Reading an antibody interface with porcine PSP-I

The surface this antibody covers is a stretch of beta strands and adjoining loops, with hydrophobic side chains lying among charged ones. It belongs to the pig's major seminal plasma glycoprotein PSP-I. All structures and binding effects described here are computed, not measured.

Target sequence: LDYHACGGRLTDDYGTIFTYKGPKTECVWTLQVDPKYKLLVSIPTLNLTCGKEYVEILEGAPGSKSLGKFCEGLSILNRGSSGMTVKYKRDSGHPASPYEIIFLRDSQG

Starting antibody Fv: VH: QITLKESGPTLVKPTQTLTLTCTFSGFSLSEILEFISWIRQPPGKALEWLASINFYDLKHYNPSLKSRLTVTKDTSKNQVVLTMTNMDPVDTATYYCARGYRMRLDYWGQGTLVTVSS VL: DIQMTQSPSSLSTSVGDRVTITCRASQDIDNKVAWYQQKPGKAPKLLIYDADNLESGVASRFSGSGSGTDFTFTISSLQPEDVATYFCQQNKAFSTTFGQGTKLEIK

The two are predicted to dock like this:
Amino acid sequence: LDYHACGGRLTDDYGTIFTYKGPKTECVWTLQVDPKYKLLVSIPTLNLTCGKEYVEILEGAPGSKSLGKFCEGLSILNRGSSGMTVKYKRDSGHPASPYEIIFLRDSQG
Amino acid sequence: QITLKESGPTLVKPTQTLTLTCTFSGFSLSEILEFISWIRQPPGKALEWLASINFYDLKHYNPSLKSRLTVTKDTSKNQVVLTMTNMDPVDTATYYCARGYRMRLDYWGQGTLVTVSS
Amino acid sequence: DIQMTQSPSSLSTSVGDRVTITCRASQDIDNKVAWYQQKPGKAPKLLIYDADNLESGVASRFSGSGSGTDFTFTISSLQPEDVATYFCQQNKAFSTTFGQGTKLEIK
Repeated sequence: LDYHACGGRLTDDYGTIFTYKGPKTECVWTLQVDPKYKLLVSIPTLNLTCGKEYVEILEGAPGSKSLGKFCEGLSILNRGSSGMTVKYKRDSGHPASPYEIIFLRDSQG
Repeated sequence: QITLKESGPTLVKPTQTLTLTCTFSGFSLSEILEFISWIRQPPGKALEWLASINFYDLKHYNPSLKSRLTVTKDTSKNQVVLTMTNMDPVDTATYYCARGYRMRLDYWGQGTLVTVSS
Repeated sequence: DIQMTQSPSSLSTSVGDRVTITCRASQDIDNKVAWYQQKPGKAPKLLIYDADNLESGVASRFSGSGSGTDFTFTISSLQPEDVATYFCQQNKAFSTTFGQGTKLEIK
């Protein structure tokens, strides 16, 4: 599934969060899959303006342990619980850089 | 040119384990949304998804068959291997491997018919 | 699992006719449906993805539409080479599922 809105509750088995192009400067996506599974959040390439924008990935619900704040990098990959949180934030007045944040359930095989 | 080809036995006895190999070329498993999937089709019946595996070794199985299925990969050989235990005559089908991007199956192997009988 | 109910199960019609095949999903799948053609003895070929996007190299007489739970596949003018079985597939969930197929024949 393709998600373009700023934040929301995402319950699909997999999807991609694309750049929000509207006026909000902070977006919070909560990801939830069946509790018997875990989630994987992946950012294959991230090229934000460091110091002005970041993506933060939390292991669980809002307020849970942060797995990191990222502004740039290759092959960013984080595993968390069956409910993870992704945040995007930019400074007021700074335009959003392109980003693509992928999530999928991590099914044990 | 993207190609996939299934190989393995065409005849298996009941209770035996089936091992099928998918050999692919023209792409690498390098994207998180790119999966190699195994799908089967009993003669004259619908397609049934069995298992998938991606670049990060993330594996997904059809829940109704999960206890019988194992999918692995060998990236150095461009191969994905399916193992299915306790074969039964109802498992007679053509077995395909296919590449999926965002779970769209855009490239398929020719398929291999596996017959399960005494 | 998300069930895909396809109709009709078979269809016999004439060259040049408009063909319509439908799929219904057991729950909302947004636009995450694909359509495949399978000729006898061959593997399926992807024709349509995301409900209405034509795969590269596929003839323009093929089209798709729909969203939510109800999806339609259309051949605008049937050609002799279109004799095949056609399947829908939902790819909203990881546990992808297929319709039972529609066998298309020419009268």

Binder residues are marked HC (heavy chain) or LC (light chain), and numbering runs sequentially along each chain, not by an antibody scheme. Each mutant is built from and compared with the template, the best design so far.

The starting design has no reliable docking, so HC Y56 in CDR-H2 has no assignable contacts. If HC Y56R is the only change, does binding stay the same? No, it is predicted to increase, and this mutant becomes the template. The arginine rests against target L77. A flexible chain may fit there more easily than a rigid ring.

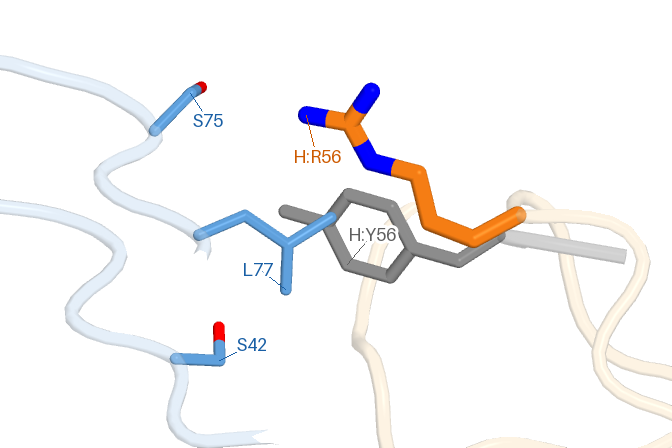
HC Y56R with target S42, S75 and L77; close-ups show the old side chain in gray, the new one in orange and target residues in blue. These views use one predicted model apiece and draw its polar contacts as dashes; the discussion ignores those that don't recur across predictions.

HC R56 touches target L77, while LC F94 in CDR-L3 lies against target D13, Y14, L104 and R105. What is expected of HC R56E with LC F94V? Probably unchanged binding, so the template stays. The glutamate forms a salt bridge and a backbone hydrogen bond with target R79, and the valine keeps only D13 and Y14. The changes may offset each other, or both may matter little.

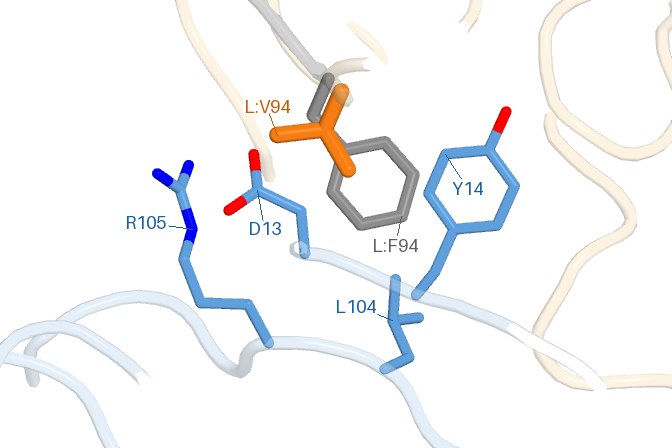
LC F94V with target D13, Y14, L104 and R105.

HC K59 in CDR-H2 makes a backbone hydrogen bond to target S107, and LC K92 in CDR-L3 forms a salt bridge with target D12. Would someone ordering HC K59Q with LC K92I get a better or worse binder? A far worse one, by prediction, with no dependable placement on the target. Losing the charge opposite D12 is a plausible cause, though neither mutation is tested alone.

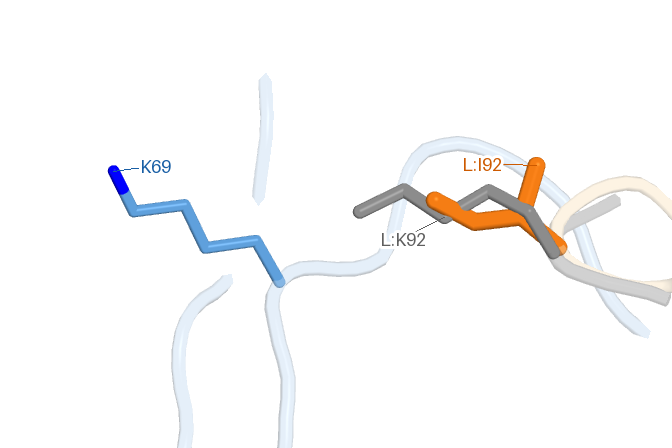
LC K92I with target K69.

HC L58 in CDR-H2 contacts target L104 and D106, and LC F94 spans target D13, Y14, L104 and R105. Does HC L58V with LC F94V weaken binding, as a colleague might suppose? No, predicted binding is far stronger, and both mutations enter the template. HC V58 keeps the leucine's partners, while LC V94 touches only D13. HC F35 now reaches target L104, and HC R56 and HC H60 gain hydrogen bonds to target R79 and R105, respectively. Smaller side chains may let their neighbors settle closer, although the credit belongs to the pair.

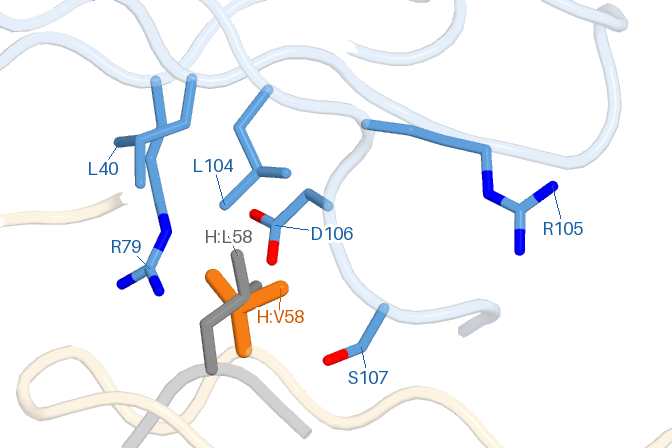
HC L58V with target L40, R79, L104, R105, D106 and S107.

HC H60 in CDR-H2 sits against target L104 and hydrogen-bonds to the backbone of target R105. Is HC H60V an improvement or a liability? It is a predicted liability and is dropped. The valine only grazes target R105 and S107, which suggests it is too short to replace the ring against L104.

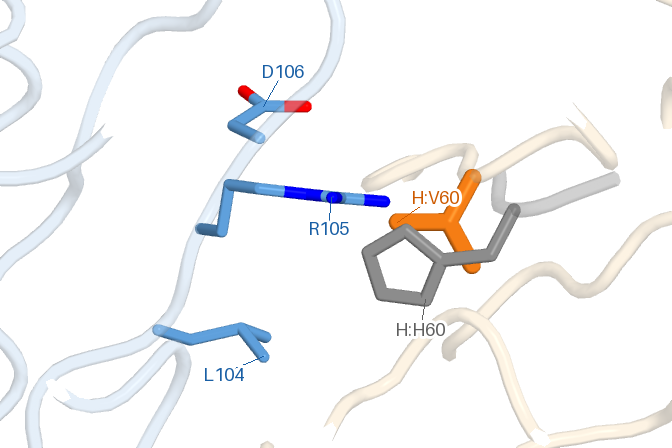
HC H60V with target L104, R105 and D106.

HC V58 touches target L104 and D106. HC R102 in CDR-H3 forms a salt bridge with target D2 and hydrogen bonds with target Y14 and T16. Would binding hold steady under HC V58L with HC R102L? No, it is predicted to fall steeply, and no trustworthy complex emerges. Leucine cannot reproduce the arginine's polar side-chain contacts, and restoring bulk at HC 58 may add to the cost.

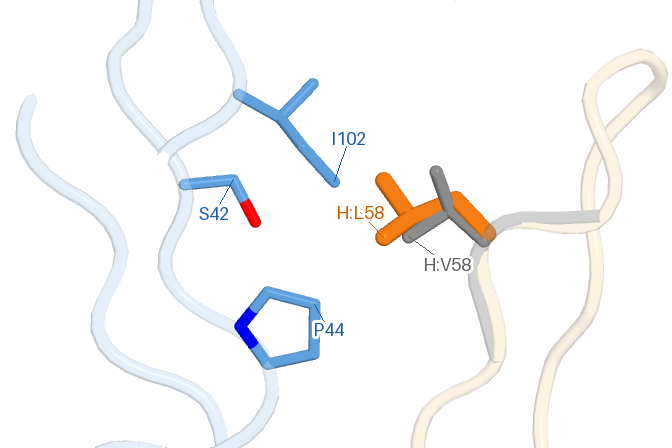
HC V58L with target S42, P44 and I102.

HC R102 engages target D2, Y14 and T16, while LC K92 touches target L1 and pairs with target D12. What should we expect from HC R102L with LC K92F? Probably much diminished binding. The antibody docks differently, with the leucine on target L40 and the phenylalanine on target R79. Removing both positive charges may release it from the acidic part of the site.

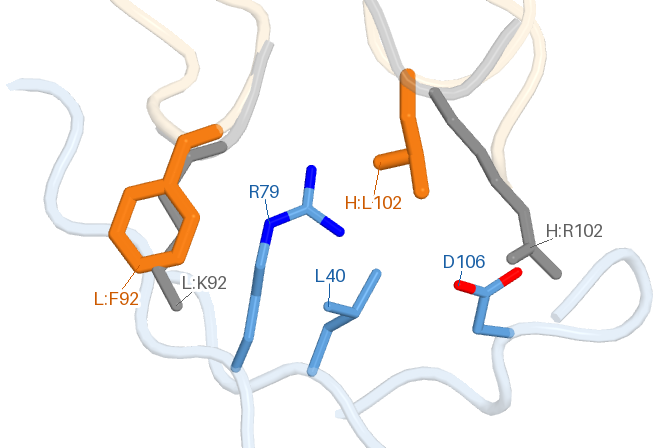
HC R102L and LC K92F with target L40, R79 and D106.

HC R56 leans on target L77 and makes a backbone hydrogen bond to target R79. Is HC R56L a better or worse mutant to order? Neither: computed binding is about the same, and arginine stays. Leucine preserves both interactions and also reaches target L40, so the positive charge seems dispensable here.

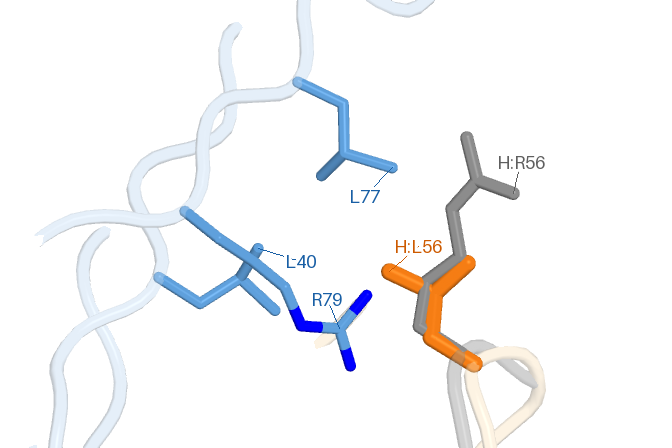
HC R56L with target L40, L77 and R79.

HC I32 in CDR-H1 nestles among target L40, S42, I102 and L104, and HC V58 meets target L104 and D106. A colleague thinks HC I32W with HC V58Y binds more poorly; does the prediction agree? Yes, by a wide margin, and the antibody finds no convincing position. Large aromatics probably crowd a surface that suits compact side chains, though either mutation could be responsible.

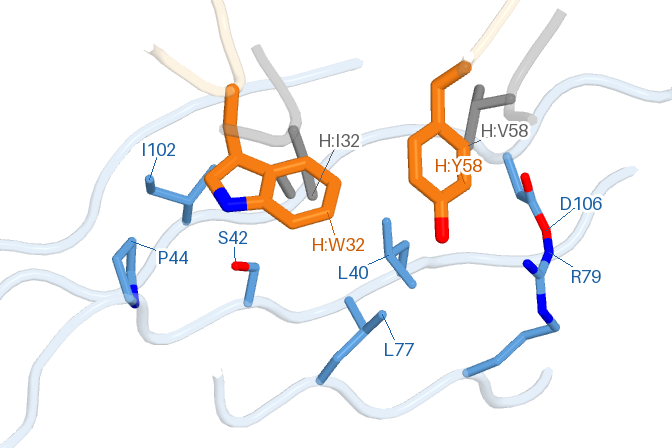
HC I32W and HC V58Y with target L40, S42, P44, L77, R79, I102 and D106.

HC V58 lies on target L104 and D106, and LC K92 contacts target L1 and D12. Does HC V58F with LC K92S help or hurt? It is predicted to hurt badly, leaving the docking uncertain. Crowding by the ring, loss of the D12 salt bridge, or both could account for this.

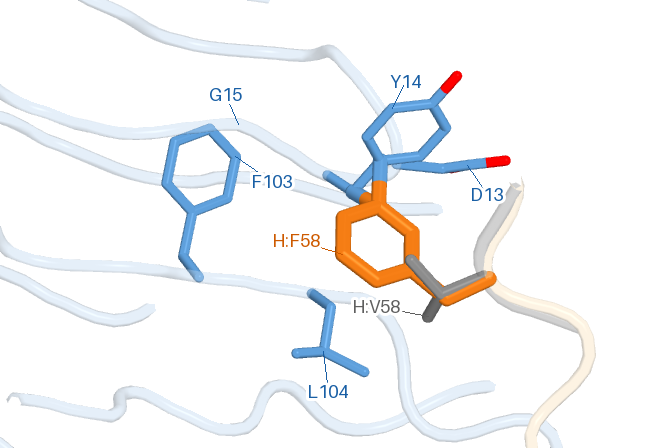
HC V58F with target D13, Y14, G15, F103 and L104.

HC N54 in CDR-H2 just brushes target L104, and LC V94 rests on target D13. If HC N54D and LC V94N are the only differences, is binding preserved? No, modelled binding drops sharply, with no reliable arrangement to inspect. A new charge beside hydrophobic L104 could be costly, but these sparse contacts do not settle the cause.

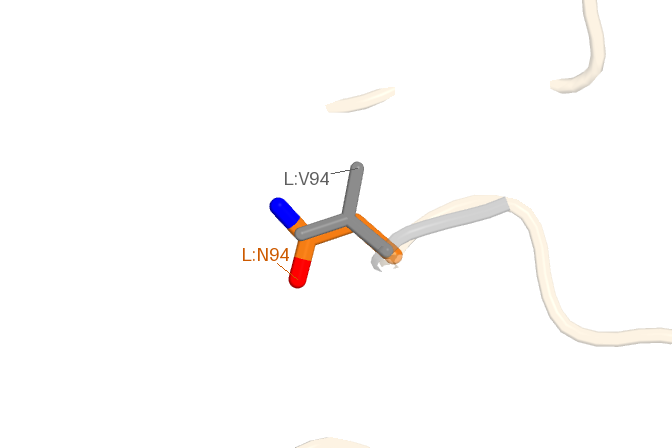
LC V94N, with no target residue drawn.

LC K92 contacts target L1 and D12, and nearby LC V94 contacts target D13. What is the likely result of LC K92R with LC V94L? Binding is expected to weaken, so the template stands. The arginine keeps the lysine's partners, and the leucine adds target Y14, L104 and a backbone hydrogen bond to D13. However, HC R56 loses its hydrogen bond to target R79. Extra bulk may shift the fit, but the contacts do not clearly explain the decline.

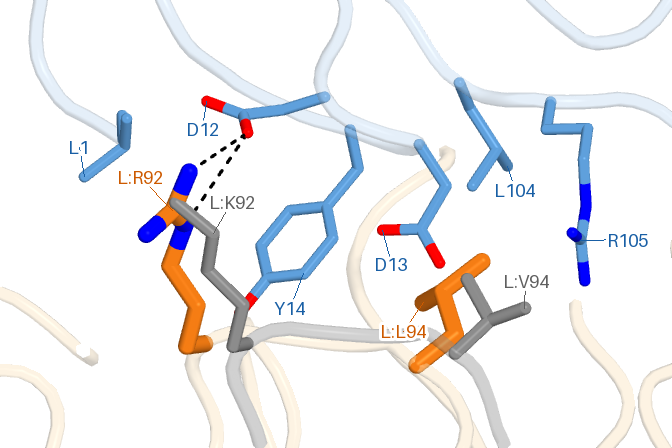
LC V94L and LC K92R with target L1, D12, D13, Y14, L104 and R105.

HC L33 in CDR-H1 presses against target Y14, I102 and L104, and HC D57 in CDR-H2 makes a backbone hydrogen bond to target S107. If we order HC L33V with HC D57S, should we expect better or worse binding? Far worse is the prediction, and the complex is poorly defined. Valine may fall short of the hydrophobic patch, or serine may alter the loop's shape.

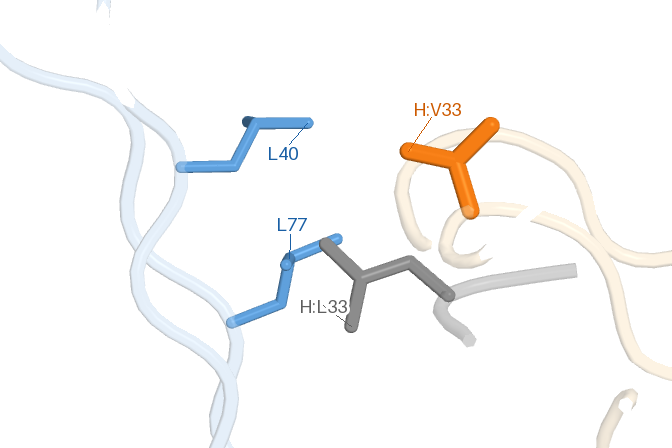
HC L33V with target L40 and L77.

HC H60 contacts target L104 and the backbone of target R105. Is a colleague justified in suspecting that HC H60W binds less well? Yes, computed binding is much weaker. Tryptophan touches target D13, L104 and R105 but lacks the histidine's hydrogen bond. HC L33 also leaves L104, and HC R56 and HC K59 lose their backbone hydrogen bonds. The double ring probably displaces its neighbors.

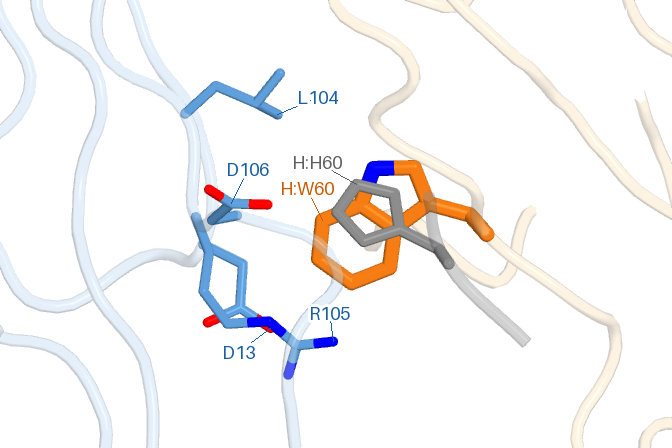
HC H60W with target D13, L104, R105 and D106.

HC R56 touches target L77 and has a backbone hydrogen bond to target R79. Is HC R56E alone a benefit or a liability? Neither; it is predicted to be neutral and is not kept. Glutamate retains both contacts and adds a salt bridge to R79. The cost of stripping water from the charges may cancel their attraction.

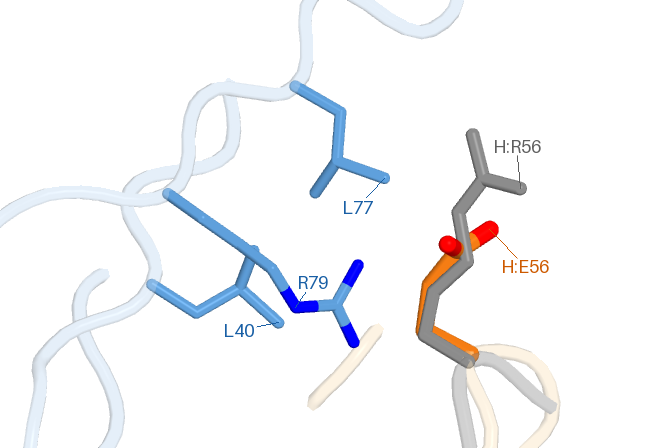
HC R56E with target L40, L77 and R79.

HC H60 rests on target L104 and hydrogen-bonds to target R105, while LC D30 in CDR-L1 skims target L1. Would HC H60F with LC D30S leave binding as it is? No, predicted binding increases, and this mutant becomes the template. Phenylalanine lies against L104 and R105 without the hydrogen bond, and serine makes no lasting contact. HC E31 gains target P44, HC I32 gains target F103, and HC R102 trades its bonds to target D2 and Y14 for a salt bridge with target E100. A single ring may fill a space that valine underfills and tryptophan crowds. Removing a negative charge near the target's acidic N-terminal region could also contribute.

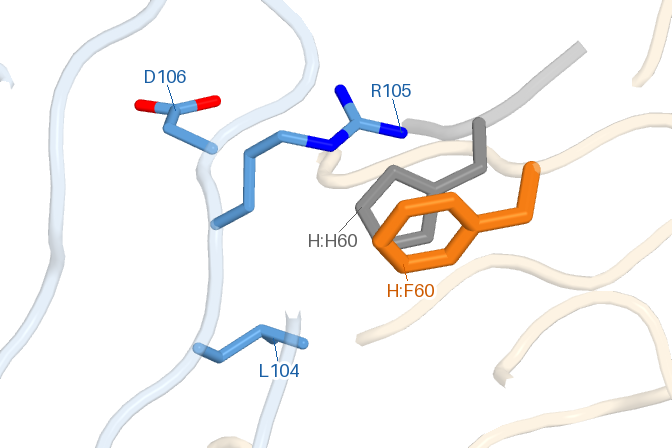
HC H60F with target L104, R105 and D106.

LC V33 in CDR-L1 has no persistent contact with the target. What outcome is expected for LC V33L? Probably unchanged binding, so valine stays. Leucine makes no steady contact either, and this conservative swap is presumably absorbed within the antibody.

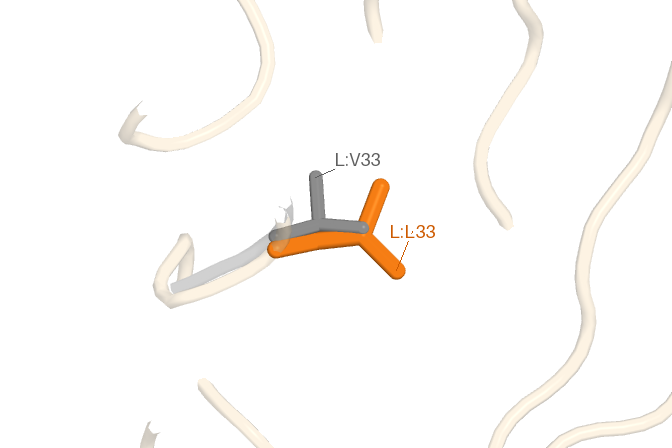
LC V33L, with no target residue drawn.

The best design overall carries HC Y56R, HC L58V, HC H60F, LC D30S and LC F94V. It is predicted to bind far better than the start, through a confidently modelled interface.

Final sequence: VH: QITLKESGPTLVKPTQTLTLTCTFSGFSLSEILEFISWIRQPPGKALEWLASINFRDVKFYNPSLKSRLTVTKDTSKNQVVLTMTNMDPVDTATYYCARGYRMRLDYWGQGTLVTVSS VL: DIQMTQSPSSLSTSVGDRVTITCRASQDISNKVAWYQQKPGKAPKLLIYDADNLESGVASRFSGSGSGTDFTFTISSLQPEDVATYFCQQNKAVSTTFGQGTKLEIK

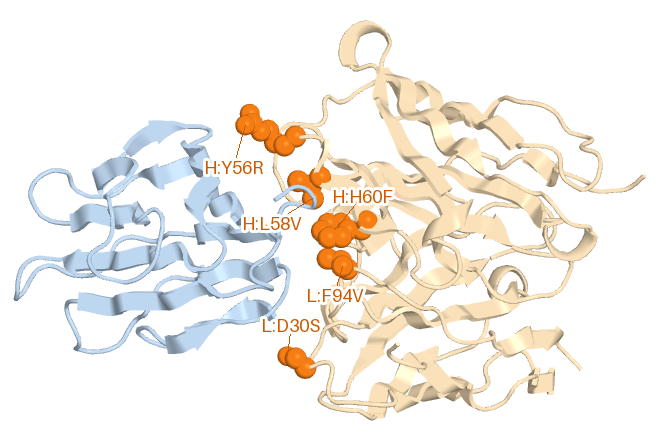
The whole final complex, with the target in pale blue, the binder in pale orange and side chains that differ from the start as orange spheres.

The predictions favor closely fitted hydrophobic side chains over target Y14, L40, I102 and L104. HC I32 and HC L33 cover this patch, while HC F35, HC V58 and HC F60 gather around L104. Compact valines at HC 58 and LC 94 do well together, and HC 60 appears to prefer a single ring. HC 56 accepts arginine, glutamate or leucine, all of which reach target L77.

Around that patch, the favored designs keep positive charges facing the target's acids: LC K92 with D12, LC K32 with D2, and HC R102 with E100 or D2.

The predictions argue against tyrosine at HC 56 and against valine or tryptophan at HC 60. On the less direct evidence of paired mutations, they also discourage large aromatics at HC 32 or HC 58, a shorter side chain at HC 33, and loss of the charge at LC 92 or HC 102. Above all, they disfavor extra bulk that gains local contacts at the expense of neighboring ones.